# An antibody Fv against a Planctomycetota ACT domain-containing protein

The binder covered a face of strands and loops on an ACT domain-containing protein from Planctomycetota, including its C-terminal tail. All structures and binding effects here were computed, with none measured experimentally.

Target: MDKVGVSFRSTLSAEEVRTQFINPLRAILRTTKAGIYSNHLRQVDPHAEATEHLLVFEVRDFKEGLRLLRTELEKVGLPEGLALHNLNPSQPGY

Starting Fv: VH: EVKLVESGGGLVKPGGSLKLSCAASGFDQSEFIMSWVRQTADKRLEWVASINYEGDEHYSGSVKGRFTISRDIARNILYLQMSSLRSEDTAMYYCARNRFPPAAFAYWGQGTLVTVSA VL: DVVVTQTPLSLPVSLGDQASISCRSSQSLLSNDGNTYLEWYLQKPGQSPKLLIYKVSNRASGVPDRFSGSGSGTDFTLKISRVEAEDLGVYYCFQFTKWPLTFGGGTKLEIK

Folding the sequences together gives this model.
Amino acid sequence: MDKVGVSFRSTLSAEEVRTQFINPLRAILRTTKAGIYSNHLRQVDPHAEATEHLLVFEVRDFKEGLRLLRTELEKVGLPEGLALHNLNPSQPGY
Amino acid sequence: EVKLVESGGGLVKPGGSLKLSCAASGFDQSEFIMSWVRQTADKRLEWVASINYEGDEHYSGSVKGRFTISRDIARNILYLQMSSLRSEDTAMYYCARNRFPPAAFAYWGQGTLVTVSA
Amino acid sequence: DVVVTQTPLSLPVSLGDQASISCRSSQSLLSNDGNTYLEWYLQKPGQSPKLLIYKVSNRASGVPDRFSGSGSGTDFTLKISRVEAEDLGVYYCFQFTKWPLTFGGGTKLEIK
Repeated sequence: MDKVGVSFRSTLSAEEVRTQFINPLRAILRTTKAGIYSNHLRQVDPHAEATEHLLVFEVRDFKEGLRLLRTELEKVGLPEGLALHNLNPSQPGY
Repeated sequence: EVKLVESGGGLVKPGGSLKLSCAASGFDQSEFIMSWVRQTADKRLEWVASINYEGDEHYSGSVKGRFTISRDIARNILYLQMSSLRSEDTAMYYCARNRFPPAAFAYWGQGTLVTVSA
Repeated sequence: DVVVTQTPLSLPVSLGDQASISCRSSQSLLSNDGNTYLEWYLQKPGQSPKLLIYKVSNRASGVPDRFSGSGSGTDFTLKISRVEAEDLGVYYCFQFTKWPLTFGGGTKLEIK
């Protein structure tokens, strides 16, 4: 399975991130049997209001996984600073 | 506050060994990518090695097989074990932490100097 | 290995001038995730390097808006709209789209 990341900035609580983003993204991957949700990393900067979030998913097909996640994010609303990432070890920075 | 403090630099002869330390505070380094970056006297920067939160290690070709990146999670210390040192390894060695997701070296220490000379 | 080439090597300017630094890579820095992992660092005299720009054009926290990054593929530019005395030092571009991670050779910004 390939690792894919969804990153964004938000002032939402961990619970709100779970209900507004994690649950719908997990659901679309489960329903389509395209992958699973595996992790949530947070980076708090004491000099900034917003938290950086990274949601980690493991998908059967990299391109299809990115497409499904992007499509679902367009439905639930795009958070500030949204980016999707290749998190496999062959991509530096992960 | 994120803080990185390198130590362990010094003068060593070619073929010798040295172990560098980077004491981290303000974060748990097991949750980040930690790296060593070096700067030679001509001011060129060179990435040396990185270790991610899953323990995957990567090395530049110039140090692969001679240097080992490692860490002590309990003490929050990053290490660089250097062996078979050469004159071209002379540099200021910096410890750096990523900022996820987009930045490789968002935080840097002050550096520790390694001099390899006969 | 991806080779990253900076020009110029030295850039003397007067305070208030615009400065422009070029970074060219030997391979496209576009990742298969659609991101371009190209960064700019400034090392002021006597200091450690400091992140200025990430993902081509995004300013790091606390970086003044007179700094801007642009480019795509293999050609990238850092611009400083009005150089101040605090901007002098050595600028490095850096890529982490591909292993091994590689820096440009540096551009020394000097005030005349």

HC and LC mark the binder's heavy and light chains, each numbered sequentially; unprefixed residues belong to the target. Each trial was compared with the template, the best design so far.

## CDR-H3 and the surrounding loops

Where HC Arg99Asn, Phe100Leu and Pro101Glu were made with LC Asp33Asn, predicted affinity fell sharply. No reliable complex emerged. HC Arg99 had paired with Glu52, so removing its charge and adding an acid nearby may have been costly.

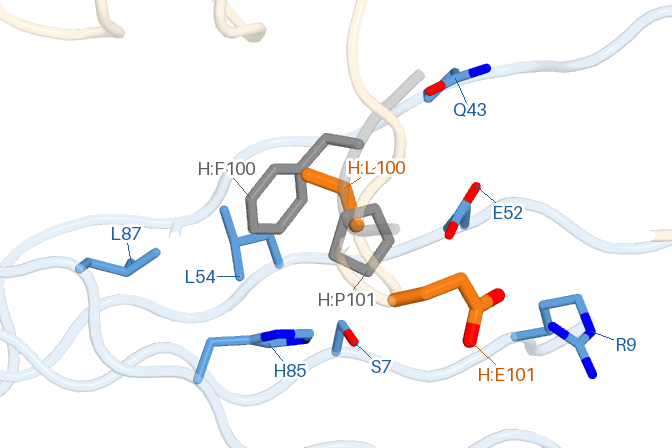
HC Phe100Leu and Pro101Glu near Gln43, Glu52 and Leu54, with old side chains gray, new ones orange and target residues blue. In every panel, a dashed line is a polar contact in that particular model; some don't hold up in repeat predictions, and the text doesn't count them.

When we introduced HC Phe100Tyr and Pro101Lys, we saw much looser predicted binding. HC Phe100 had rested against Gln43 and Leu54, while HC Pro101 grazed Ser7 and Glu52. The variant's placement was too uncertain to show which change mattered.

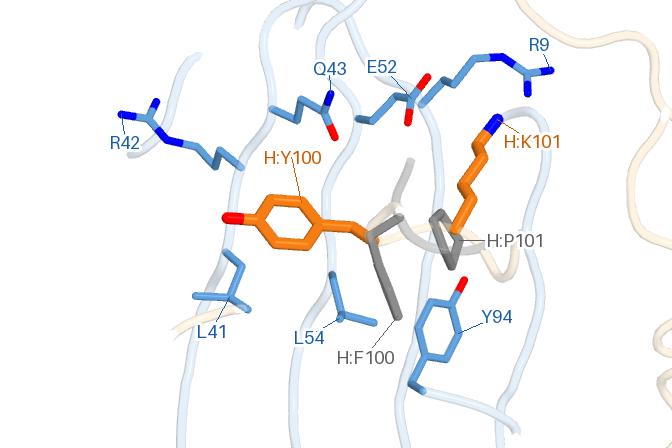
HC Phe100Tyr and Pro101Lys beside Gln43, Glu52 and Leu54.

Bearing HC Glu54Ala and LC Lys98Met, the binder was predicted to bind less strongly. Alanine could not keep the salt bridge to Lys3, the likelier cause, since LC position 98 only brushed Pro92 with either side chain.

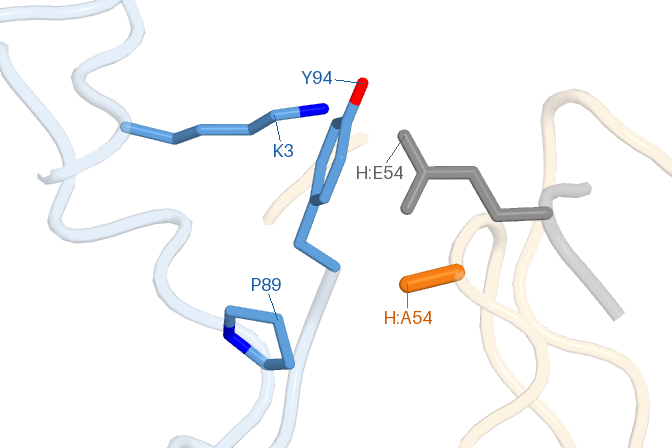
HC Glu54Ala near Lys3 and Pro89.

When HC Ile33Val and LC Asn35Ser were introduced, the computed verdict was severe impairment. No dependable binding mode remained. Both side chains became shorter, perhaps weakening HC Ile33's contact with Gly93 and Tyr94 and LC Asn35's hydrogen bonds to His85 and the Leu84 backbone.

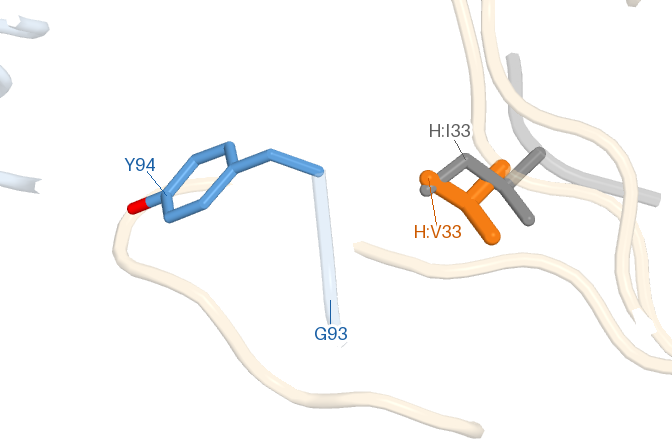
HC Ile33Val beside Gly93 and Tyr94.

Where HC Phe100Asn and LC Tyr37Thr were made, predicted affinity dropped steeply. The model could not settle on a complex. Two rings had given way to small polar groups, probably too short to replace phenylalanine against Leu54 or tyrosine against His85 and Gln91.

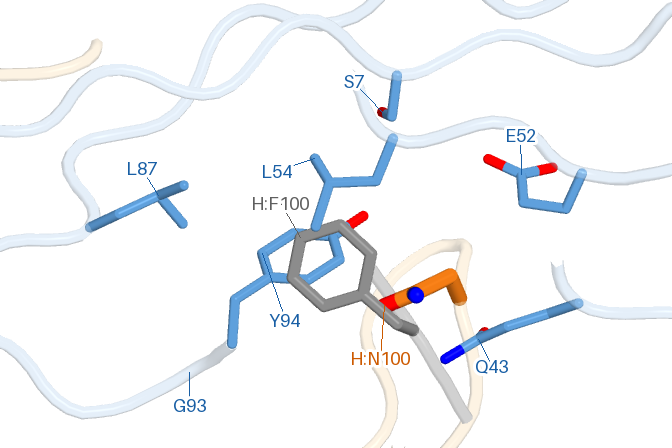
HC Phe100Asn near Gln43 and Leu54.

When we introduced HC Phe100Ile alone, predicted binding held about steady. Isoleucine kept the backbone hydrogen bond to Gln43, lay against Leu54 and also met Glu52, suggesting that this spot did not require a ring.

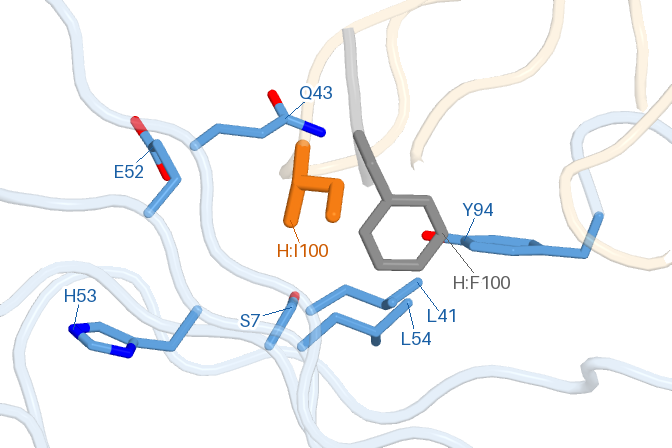
HC Phe100Ile among Gln43, Glu52 and Leu54.

Bearing HC Tyr53Ile and LC Tyr37Trp, the binder was expected to bind far less strongly. Its position became unclear. HC Tyr53 had covered Leu41 and Tyr94, and LC Tyr37 had hydrogen-bonded to His85, where a bulkier indole may not have fitted.

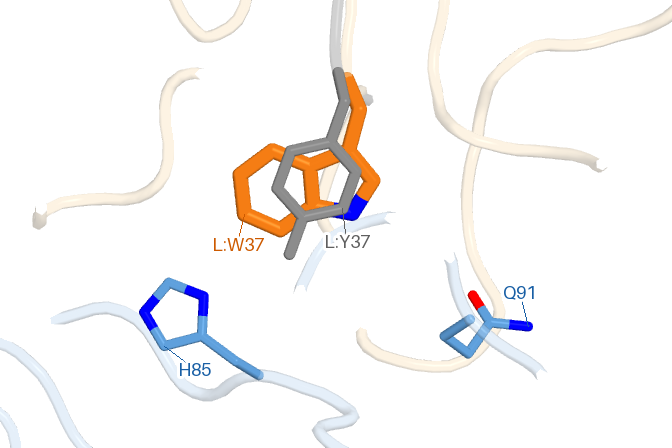
LC Tyr37Trp beside His85 and Gln91.

## The target's tail and adjoining strands

When HC Ile33Gln and Asp56Ser were introduced with LC Asn32Asp and Phe96Asn, the computed verdict was improvement. HC Gln33 added a hydrogen bond to the Gly93 backbone, LC Asp32 preserved contacts with Phe62 and Asn86, and HC Ser56 remained marginal. LC Asn96 largely released the tail, and hydrogen bonds to Gln43 and His85 disappeared, so the contacts did not readily explain the gain. All four mutations entered the template.

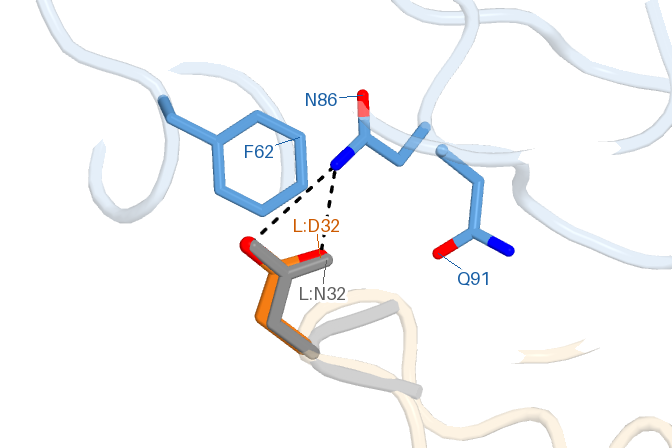
LC Asn32Asp near Phe62 and Asn86.

Where HC Tyr53Phe and Pro101Arg were made, predicted affinity declined. Losing the hydroxyl removed a hydrogen bond that HC Tyr53 made to Lys3 in this template. Arginine reached the Tyr94 backbone, but neighbouring HC Pro102 left that residue, possibly because the loop was less constrained.

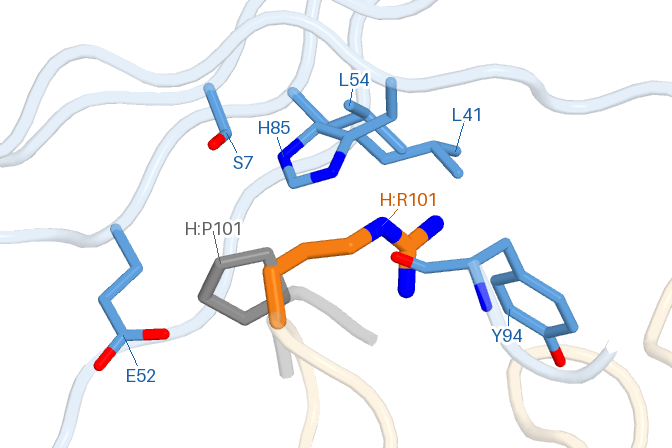
HC Pro101Arg near Ser7, Leu54 and Tyr94.

When we introduced HC Phe100Ile into this newer template, we saw tighter predicted binding. Isoleucine retained Leu41, Gln43 and Leu54 while giving up Arg42 and Glu52. HC Arg99 regained its Glu52 salt bridge and HC Pro102 met Leu54, so the smaller side chain may have let the loop seat better. The previously neutral mutation was carried forward.

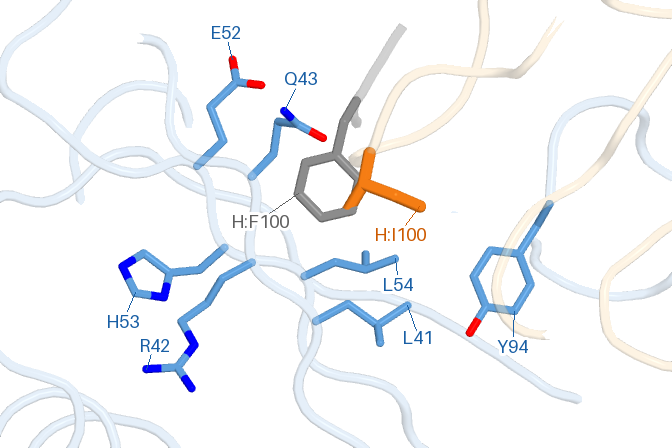
HC Phe100Ile against Leu41, Gln43 and Leu54.

Bearing HC Arg97Thr and LC Leu101Asp, the binder was predicted to bind much more weakly. No convincing arrangement was found. Threonine probably could not match arginine's reach to hydrogen-bond with Gln43, and aspartate put a charge where leucine had touched nonpolar Pro92.

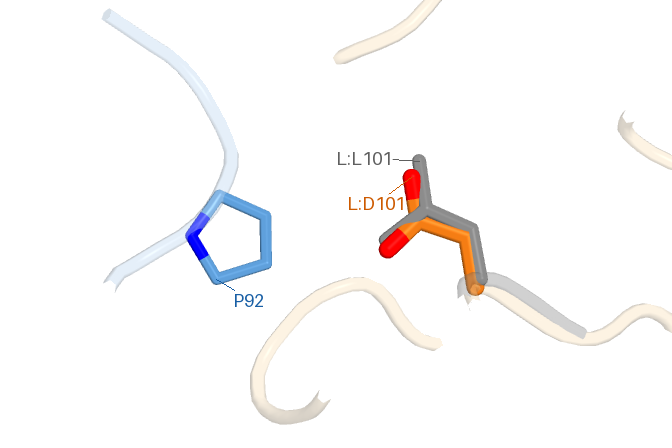
LC Leu101Asp beside Pro92, with the variant overlaid on the earlier design's pose.

When HC Glu31Arg and Asn98Gly were introduced, the modelled verdict was improvement. HC position 31, previously without stable contact, now just skimmed His40 and Leu41, while glycine gave up asparagine's hydrogen bond to the Gly93 backbone. HC Gln33 shifted from Gly93 to Tyr94, HC Val2 met Pro46 and HC Phe32 met Gln43, suggesting a broader resettling. Both mutations joined the template.

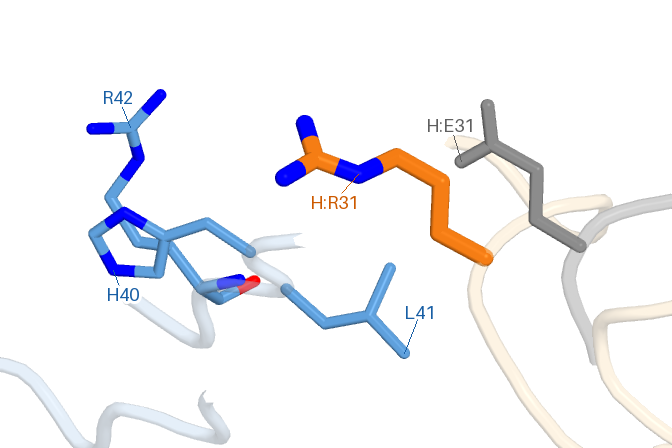
HC Glu31Arg near His40, Leu41 and Arg42.

## CDR-L1 and the loops around Tyr94

Where LC Asp33Ser was made, predicted affinity was essentially preserved. Serine stayed against His85 and swapped a backbone hydrogen bond at Asn86 for one at Leu84, suggesting that the charge was dispensable. The template kept aspartate.

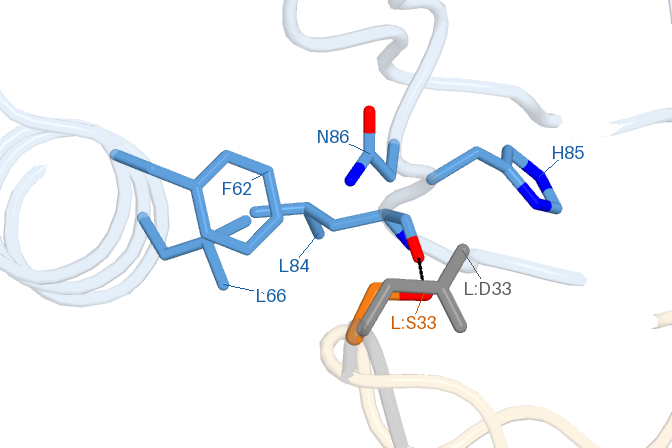
LC Asp33Ser beside Leu84, His85 and Asn86.

When we introduced HC Tyr53Ile and LC Asp32His, we saw far looser predicted binding. Isoleucine still touched Leu41 and Tyr94 but lacked the backbone hydrogen bond to Tyr94. Histidine lost the hydrogen bond to Asn86 and hardly met Phe62. HC Arg97 and Tyr107 also lost their polar links to Asp45.

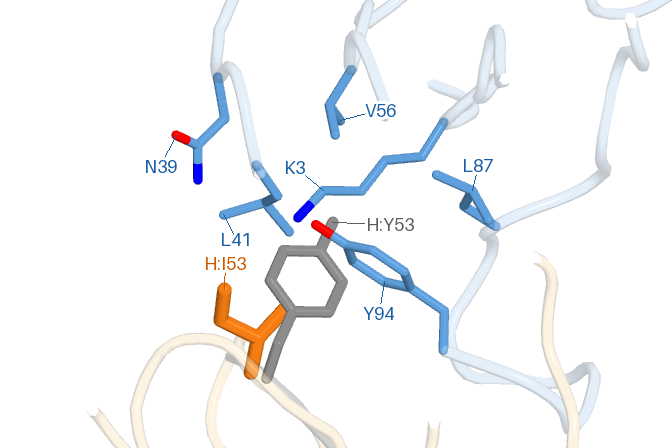
HC Tyr53Ile between Leu41 and Tyr94.

Bearing HC Pro102Leu and LC Asn96Lys, the binder was expected to bind less strongly. Leucine traded Gly93 for Leu87, and lysine hydrogen-bonded to the Gly93 backbone. These additions apparently did not offset losses on the far side, at Asp45 and Pro46.

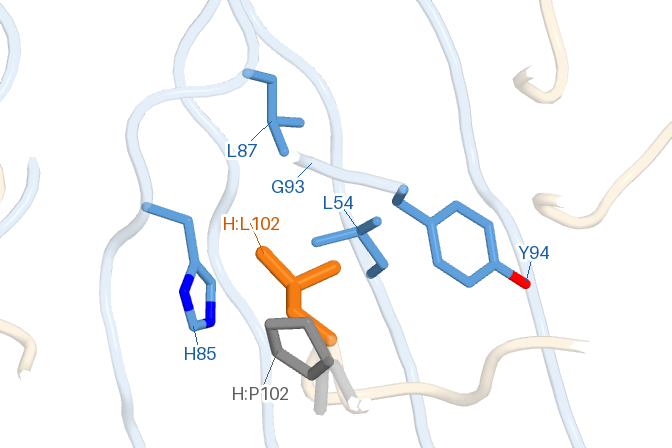
HC Pro102Leu near His85, Leu87 and Tyr94.

When HC Arg31Lys and Asn52Tyr were introduced with LC Asn35Ser and Leu101Ile, the computed verdict was marked impairment. HC Lys31 leaned on Leu41, HC Tyr52 added a hydrogen bond to the Tyr94 backbone, and LC Ile101 kept Pro92. LC Ser35, however, lost the bonds to Leu84 and His85, a plausible contributor alongside lost HC contacts with Lys3, Gln43 and Pro46.

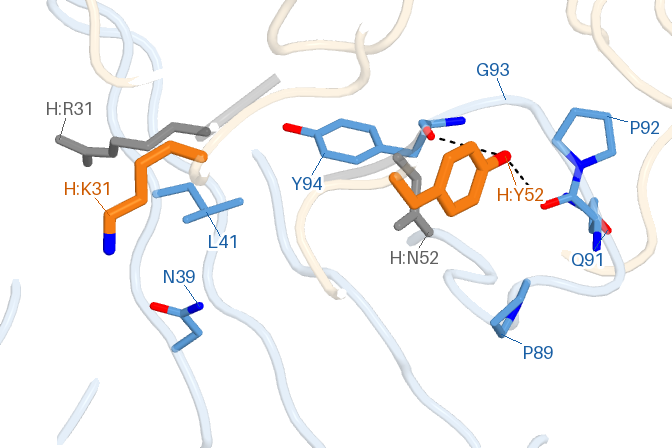
HC Asn52Tyr and Arg31Lys near Tyr94 and Leu41.

Where HC Ser56Val and Ile100Phe were made with LC Asp32Ser and Lys98Gln, predicted affinity fell. HC Val56 settled on Pro89, HC Phe100 added Arg42, and LC Gln98 stayed peripheral. LC Ser32 kept Asn86 but lost Phe62, and hydrogen bonds to Asp45 and His85 vanished elsewhere. The restored ring may have contributed, given its earlier comparison with isoleucine.

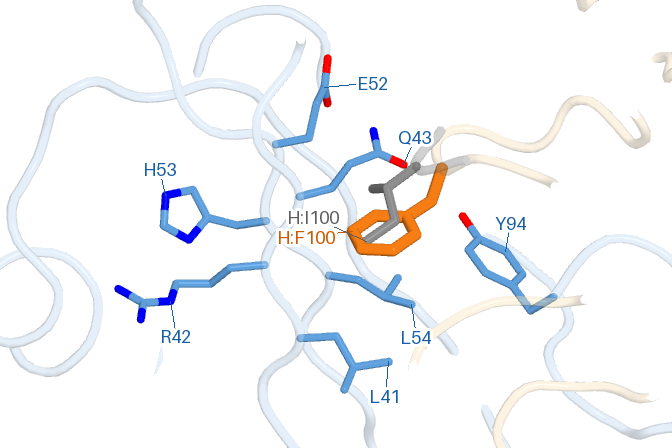
HC Ile100Phe beside Leu41, Arg42, Gln43 and Leu54.

## The whole interface

The best design carried HC Glu31Arg, Ile33Gln, Asp56Ser, Asn98Gly and Phe100Ile with LC Asn32Asp and Phe96Asn. Its interface was confidently modelled, and its predicted binding far exceeded the starting Fv's.

Final Fv: VH: EVKLVESGGGLVKPGGSLKLSCAASGFDQSRFQMSWVRQTADKRLEWVASINYEGSEHYSGSVKGRFTISRDIARNILYLQMSSLRSEDTAMYYCARGRIPPAAFAYWGQGTLVTVSA VL: DVVVTQTPLSLPVSLGDQASISCRSSQSLLSDDGNTYLEWYLQKPGQSPKLLIYKVSNRASGVPDRFSGSGSGTDFTLKISRVEAEDLGVYYCFQNTKWPLTFGGGTKLEIK

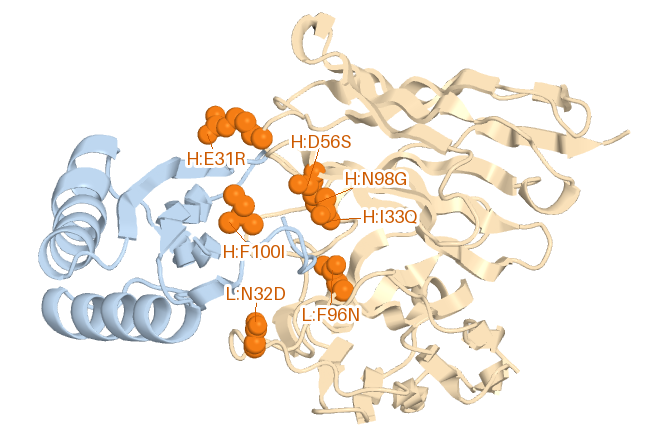
The final complex, with the target pale blue, the binder pale orange and side chains differing from the start as orange spheres.

The predictions favored a hydrophobic side chain at HC 100 against Leu41, Gln43 and Leu54, with isoleucine matching or beating phenylalanine. Around it, they favored complementary charges: HC Glu54 for Lys3, HC Arg97 for Asp45 and HC Arg99 for Glu52. The tail was held by HC Tyr53 and Pro102 at Tyr94, and by LC Trp99 and Leu101 at Pro92. The Leu84–Asn86 stretch suited hydrogen-bonding partners at LC 32, 33, 35 and 37, with serine tolerated at 33.

Most mutations were tested in groups, so individual blame remained uncertain. With that caveat, the predictions favored keeping both CDR-H3 prolines and both tyrosines at HC 53 and LC 37, and avoiding a shorter LC 35, a charge at LC 101, or added contacts that came at the expense of those at Asp45.